# Designing a minibinder for TraD

The target is conjugal transfer protein TraD from Candidatus Binataceae, possibly a single domain of it. The site comprises a short strand and the helices flanking it.

Target sequence: MSNNANAIQNGNGNGHHSHEQGLRVHHLANLGGLIAIAGLDLEPPDFLLGALLSVAEEARKLRAEQRAQVASIGRKKLDERATGKRAWKSWQRARDLHALTLSTNQVRDIIEALGGHAPESPAHLVLALSQALTEAADEAN

Starting binder, 65 residues: MFVTLYFSPPPPRMPRTPLEFLREFLRSLSGLRLTIVSEGEVPEEEREIAEGFIEVVARVAAERR

The predicted pose of the binder on its target:
Amino acid sequence: MSNNANAIQNGNGNGHHSHEQGLRVHHLANLGGLIAIAGLDLEPPDFLLGALLSVAEEARKLRAEQRAQVASIGRKKLDERATGKRAWKSWQRARDLHALTLSTNQVRDIIEALGGHAPESPAHLVLALSQALTEAADEAN
Amino acid sequence: MFVTLYFSPPPPRMPRTPLEFLREFLRSLSGLRLTIVSEGEVPEEEREIAEGFIEVVARVAAERR
Repeated sequence: MSNNANAIQNGNGNGHHSHEQGLRVHHLANLGGLIAIAGLDLEPPDFLLGALLSVAEEARKLRAEQRAQVASIGRKKLDERATGKRAWKSWQRARDLHALTLSTNQVRDIIEALGGHAPESPAHLVLALSQALTEAADEAN
Repeated sequence: MFVTLYFSPPPPRMPRTPLEFLREFLRSLSGLRLTIVSEGEVPEEEREIAEGFIEVVARVAAERR
């Protein structure tokens, strides 16, 4: 496993080559992350390569507008991951708190954003929030 | 007034999507309470958690469109 990284280093004895090899290895690792985000990191290598070759052939035919449309799909997925990652880190840091505090206005906004009806009475907000969150998580839509 | 959601520590695996985050959060949820809290400031750590949670909700809502 680590042998591949060592082989790369052994192939470059020159200082300029070593610097360029370090940047290339980092770049390749970042690209591997995109494969994992796409859900393909557990595919057999021969299938993954074949799929990428097919995608590359099609990508070379795309016009700028088509490339921008494809890029927007990737940007949306990256934004979704970043959102979840930030919330997750905040949640981990709050371990000792074991609590999340929302104003009643924030609760109403959440309920309505999820398609629920935000009650006027604060006494009913807890149930309405619980229902809206449960429905959203159950993929009822 | 405020609503406080109580939860257990998050699972070790990072959620991949806002919807997956919401499911894990609900699984960890142990209670909700309406509280009368002074109109003072919410601690910064709690505020950051709330902002992250609200952003997750916004993304889930947007996906349903």

All structures and binding outcomes here are computed, not measured. Each trial alters the parent sequence, meaning the best design so far, and changed residues always belong to the binder.

## Trial 1

Problem: Comment on whether leucine in place of Glu46, aspartate in place of Glu63 and tyrosine in place of Arg65 together favour or disfavour binding.

Solution: They strongly disfavour predicted binding and are dropped. Leucine cannot reproduce Glu46's side-chain hydrogen bond to target Thr101, but with several changes and no reliable modelled complex, the cause is uncertain.

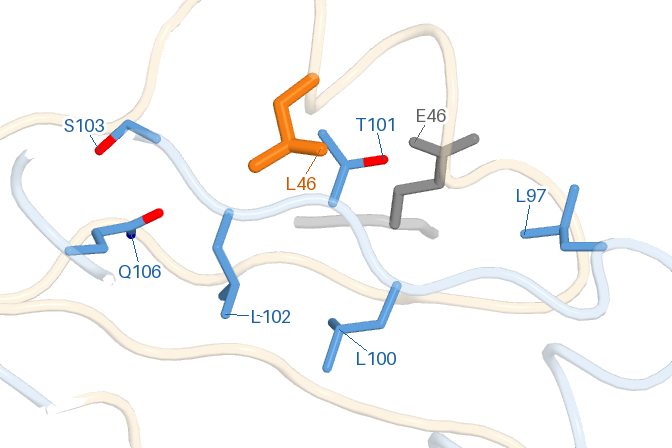
Leucine (orange) in place of Glu46 (gray), overlaid on the parent's pose, with target Leu100 and Thr101 (blue). These views use one predicted model apiece and draw its polar contacts as dashes; a bond that most other predictions lack is treated as absent in the text.

## Trial 2

Problem: Is binding enhanced by glutamine in place of Met1?

Solution: No, predicted binding is essentially unaltered, and methionine stays. Either terminal residue touches target Pro122 and hydrogen-bonds through its backbone to target Thr104, which needs no particular side chain.

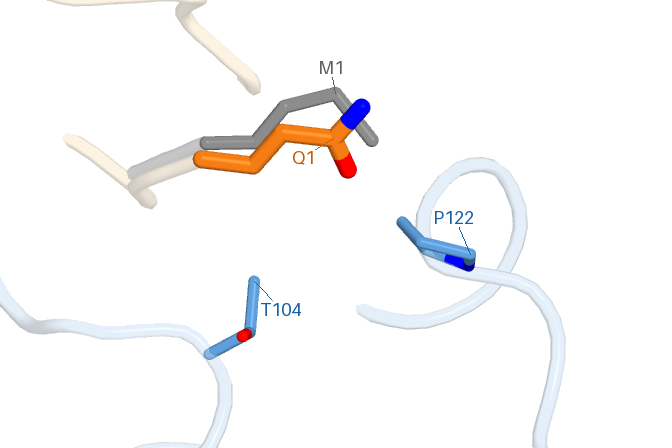
Glutamine in place of Met1, with target Thr104 and Pro122.

## Trial 3

Problem: Do isoleucine in place of Leu5, asparagine in place of Pro11 and threonine in place of Arg59 reduce binding?

Solution: No, modelled binding holds; the parent sequence stands. Isoleucine preserves strand pairing with target Leu100. Loop packing against target Trp88 and Trp91 fades, as does a helix's hydrogen bond to target Thr83, suggesting these contacts are dispensable.

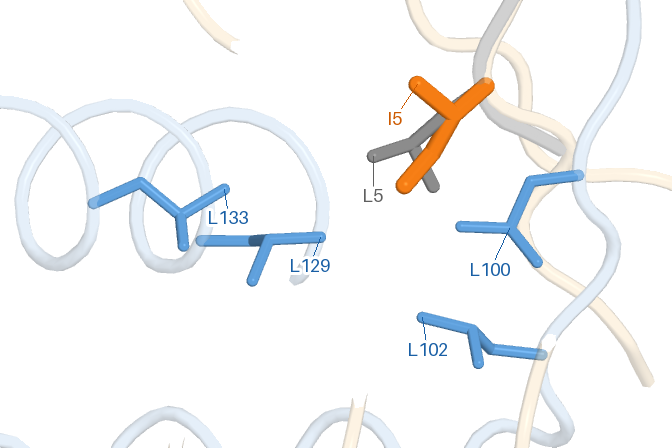
Isoleucine in place of Leu5, with target Leu100, Leu102 and Leu129.

## Trial 4

Problem: Do asparagine in place of Pro15, isoleucine in place of Val56 and lysine in place of Arg64 affect binding at all?

Solution: Not really; they are predicted to be neutral and are not kept. New packing against target Ala87 and Ala136 may offset reduced contact with target Trp88 and a lost hydrogen bond to target Leu114.

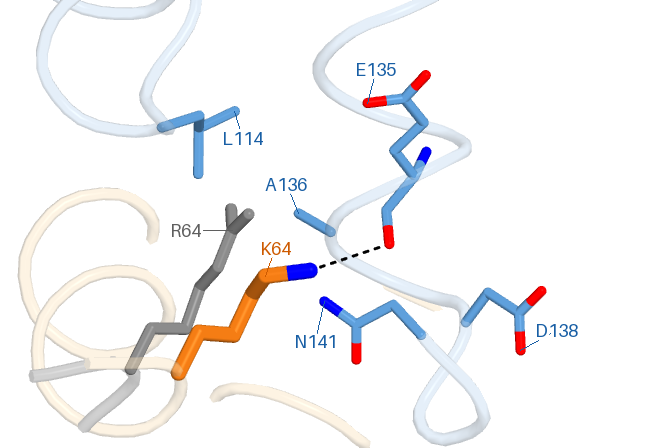
Lysine in place of Arg64, with target Leu114 and Ala136.

## Trial 5

Problem: True or false: valine in place of Leu5 would boost affinity.

Solution: False; predicted affinity goes down, so leucine stays. This strand residue rests against target Leu100. The variant cannot be placed reliably, but isoleucine's earlier tolerance suggests valine is too small.

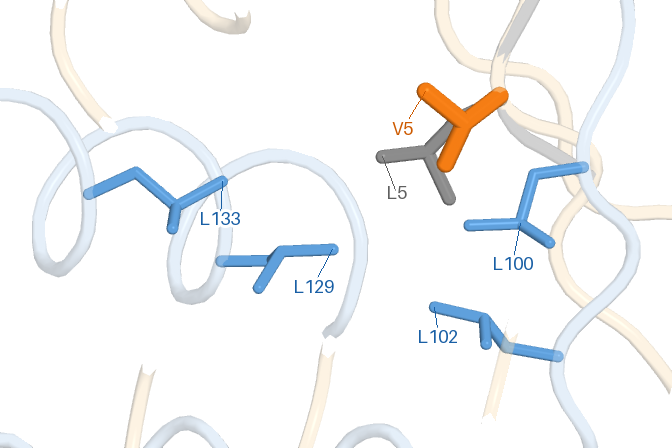
Valine in place of Leu5, with target Leu100, Leu102 and Leu129.

## Trial 6

Problem: Does asparagine in place of Glu55 strengthen the binder's hold?

Solution: No, computed binding gets weaker, and glutamate remains. From the second helix, Glu55 forms a salt bridge with target Arg86. Removing its charge plausibly explains the decline, though no dependable structure confirms this.

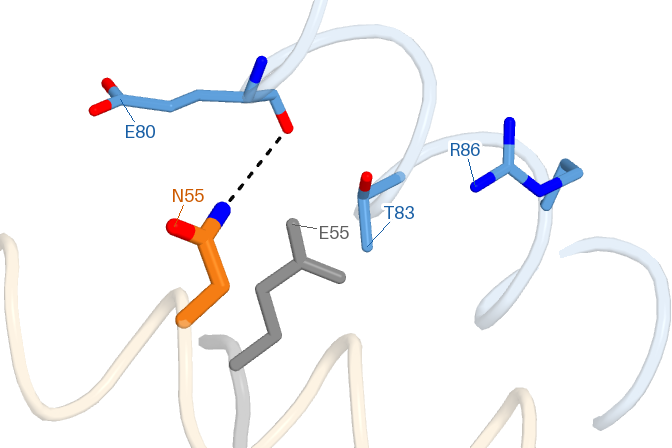
Asparagine in place of Glu55, with target Thr83 and Arg86.

## Trial 7

Problem: Comment on whether phenylalanine in place of Ile49 favours or disfavours binding.

Solution: It greatly favours predicted binding and joins the parent sequence. This second-helix position keeps its contacts with target Ser90, Ala94 and Leu100 and now reaches target Trp91. The larger aromatic side chain probably fills this hydrophobic patch better. Elsewhere, binder Pro9 gains contact with target Arg95.

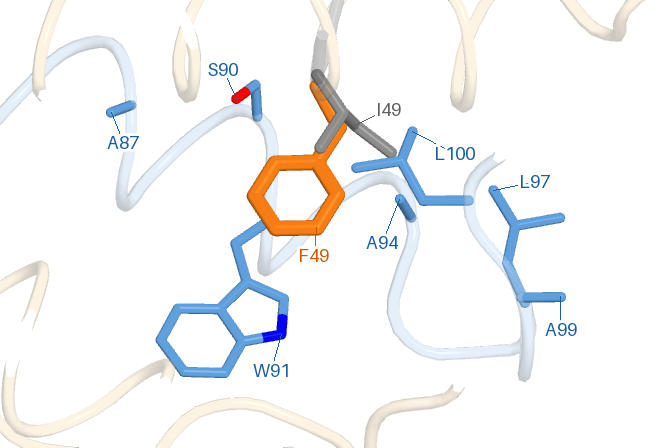
Phenylalanine in place of Ile49, with target Ser90, Trp91, Ala94 and Leu100.

## Trial 8

Problem: Is binding enhanced by lysine in place of Pro9?

Solution: No, predicted binding is diminished, and proline stays. This loop position loses its packing against target Arg95 and only grazes target Trp91. Lysine may loosen the loop or be repelled by the arginine.

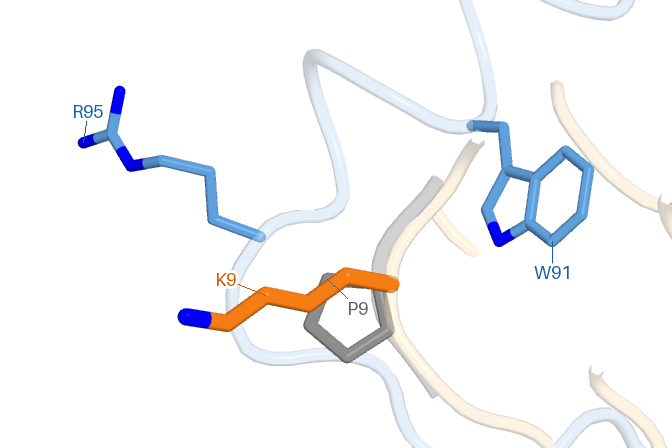
Lysine in place of Pro9, with target Trp91 and Arg95.

## Trial 9

Problem: Do phenylalanine in place of Tyr6, leucine in place of Arg33 and proline in place of Glu46 reduce binding?

Solution: Yes, they sharply reduce modelled binding and are discarded. Both strand positions keep their contacts, whereas position 46 loses packing against target Leu97 and a hydrogen bond to target Thr101. Proline, which can also distort helices, is the likeliest cause, though untested alone.

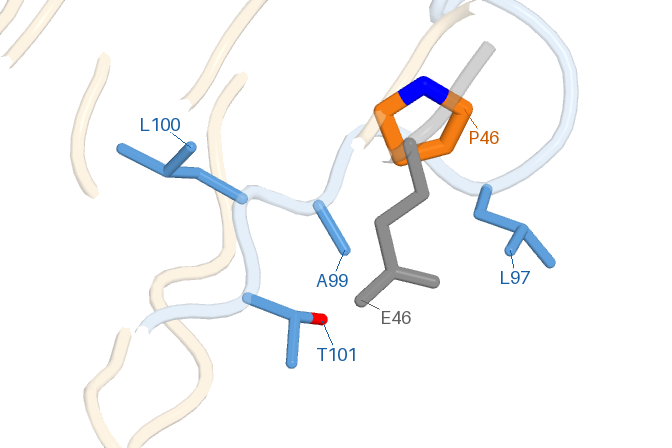
Proline in place of Glu46, with target Leu97, Leu100 and Thr101.

## Trial 10

Problem: Do phenylalanine in place of Pro10, isoleucine in place of Leu32 and alanine in place of Gly52 do anything to binding?

Solution: Yes, they strengthen predicted binding, and all enter the parent sequence. In the loop, Phe10 retains target Trp91 and Gln92 and adds target Arg95. On the second strand, Ile32 trades target Leu129 for Val126. Ala52 meets target Ala87 and may steady the second helix. Their contributions cannot be separated.

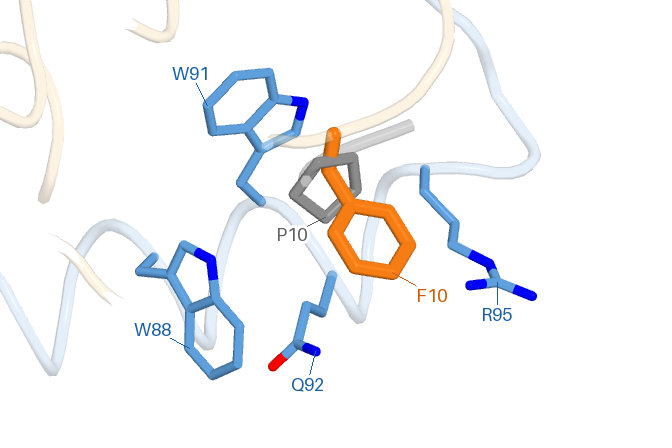
Phenylalanine in place of Pro10, with target Trp91, Gln92 and Arg95.

## Trial 11

Problem: True or false: glutamate in place of Met14 would boost affinity.

Solution: False; expected affinity falls, so methionine stays. Glutamate still touches target Lys85 and Trp88 and adds a salt bridge to target Arg81, so its own contacts do not explain the decline. Neighbouring loop residues lose packing against target Trp91 and Gln92, which may matter more.

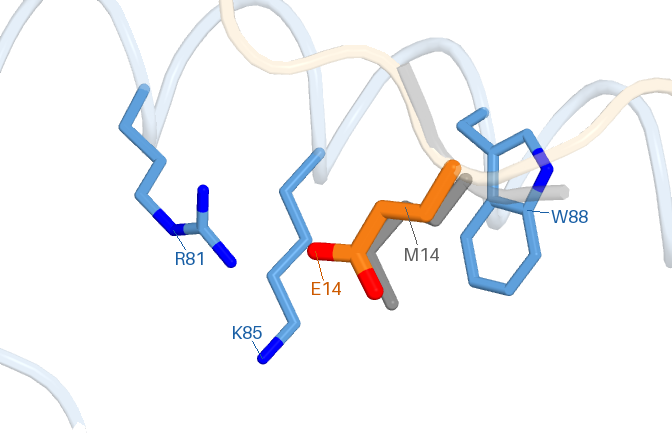
Glutamate in place of Met14, with target Arg81, Lys85 and Trp88.

## Trial 12

Problem: Do leucines in place of Phe10 and Phe49, with histidine in place of Glu55, strengthen the binder's hold?

Solution: No, computed binding gets weaker, and none is kept. Binder Leu10 loses target Gln92 and Arg95, and His55 lacks the salt bridge to target Arg86. Binder Leu49 keeps the same neighbours but may fill less space. Any of these could contribute.

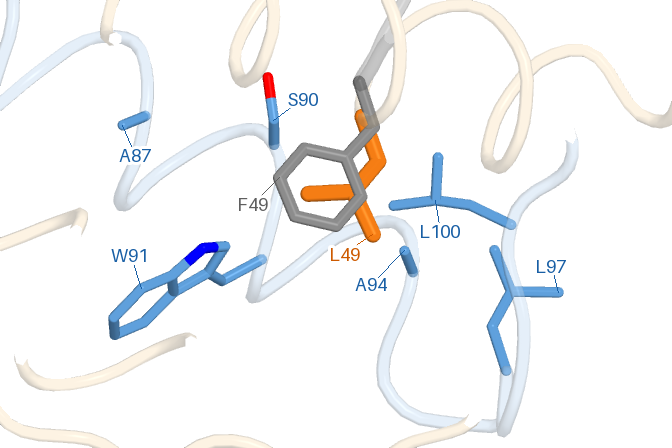
Leucine in place of Phe49, with target Trp91, Ala94 and Leu100.

## Trial 13

Problem: Comment on whether asparagine in place of Glu46 favours or disfavours binding.

Solution: It is predicted to do neither, so glutamate remains. Asparagine packs less widely but still hydrogen-bonds to the backbone of target Thr101. That bond, unavailable to the leucine and proline side chains tried earlier, may matter more than charge.

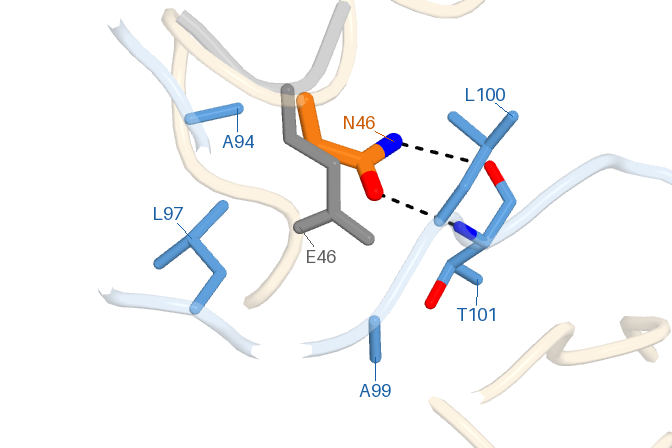
Asparagine in place of Glu46, with target Leu97 and Thr101.

## Trial 14

Problem: Is binding enhanced by isoleucine in place of Phe7, arginine in place of Phe21 and alanine in place of Glu45?

Solution: No, predicted binding is greatly diminished, and the parent sequence stands. In the parent, Phe7 on the first strand and Phe21 on the first helix both touch target Trp91, while Glu45 lies against target Arg93. Lost aromatic packing is a plausible cause, but no trustworthy complex emerges to check it.

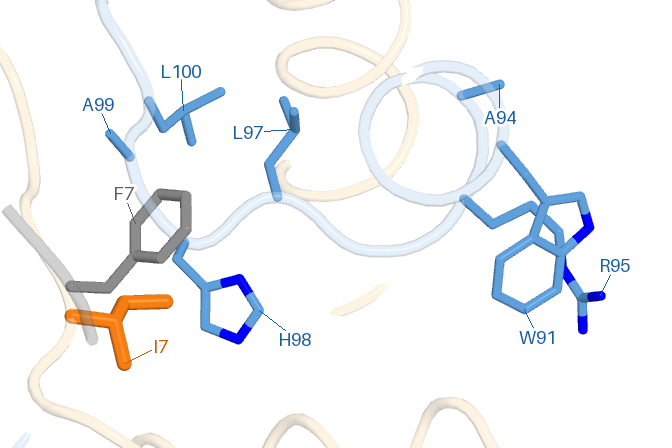
Isoleucine in place of Phe7, with target Trp91, His98 and Leu100.

## Trial 15

Problem: Does glutamine in place of Met1 reduce binding in the current parent sequence?

Solution: No, modelled binding holds, and methionine again stays. Both residues touch target Pro122, suggesting a tolerant terminus.

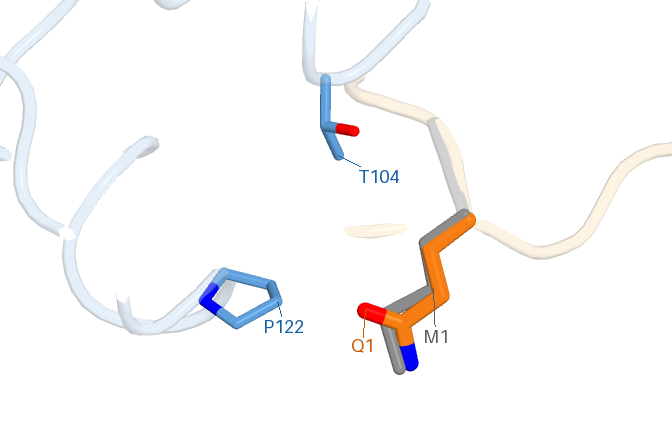
Glutamine in place of Met1, with target Thr104 and Pro122.

## Trial 16

Problem: Do tryptophans in place of Pro11 and Phe21, with isoleucine in place of Phe49, affect binding at all?

Solution: Yes, they markedly weaken predicted binding and are dropped. Contact with target Trp88 is gained at position 11 but lost at 21, and Ile49 retains only target Trp91. Reversing trial 7 probably hurts, though the bulky tryptophans may also contribute.

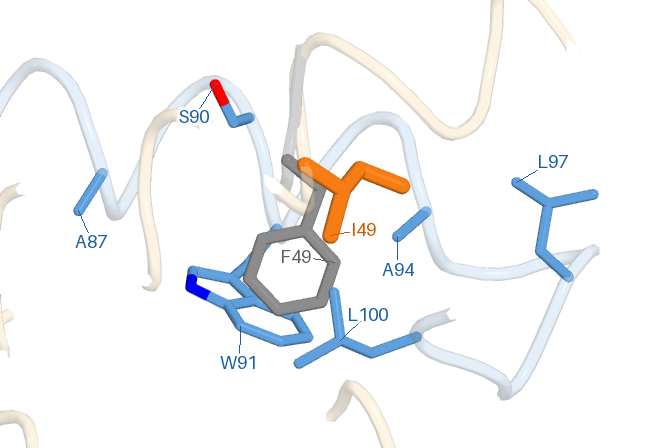
Isoleucine in place of Phe49, with target Trp91, Ala94 and Leu100.

## What the target wants

The best design comes from trial 10 and carries Phe10, Ile32, Phe49 and Ala52. Its interface is confidently modelled, with predicted binding far better than the starting binder's.

Final sequence: MFVTLYFSPFPPRMPRTPLEFLREFLRSLSGIRLTIVSEGEVPEEEREFAEAFIEVVARVAAERR

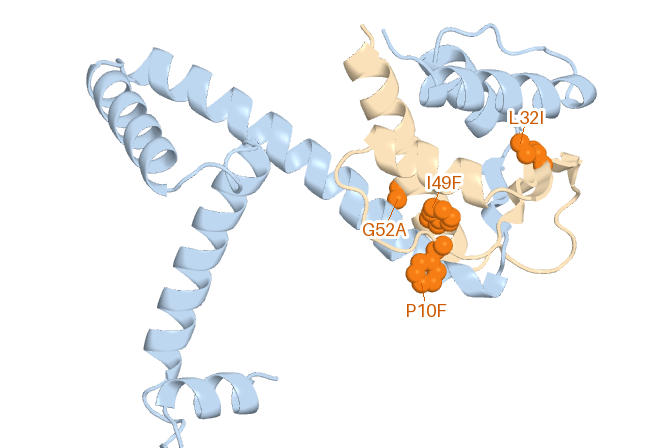
The final complex, with the target pale blue, the binder pale orange and changed side chains as orange spheres.

The predictions favour aromatic rings around target Trp91. Binder Phe49 has the clearest support; evidence for Phe7, Phe10 and Phe21 comes from combined changes. They also favour a first strand paired with the target's strand, a leucine-sized hydrophobic side chain at binder position 5, a hydrogen-bonding one at 46, and glutamate at 55 facing target Arg86.

They argue against valine at 5, lysine at 9, glutamate at 14 and asparagine at 55, and, less certainly, against leucine or proline at 46.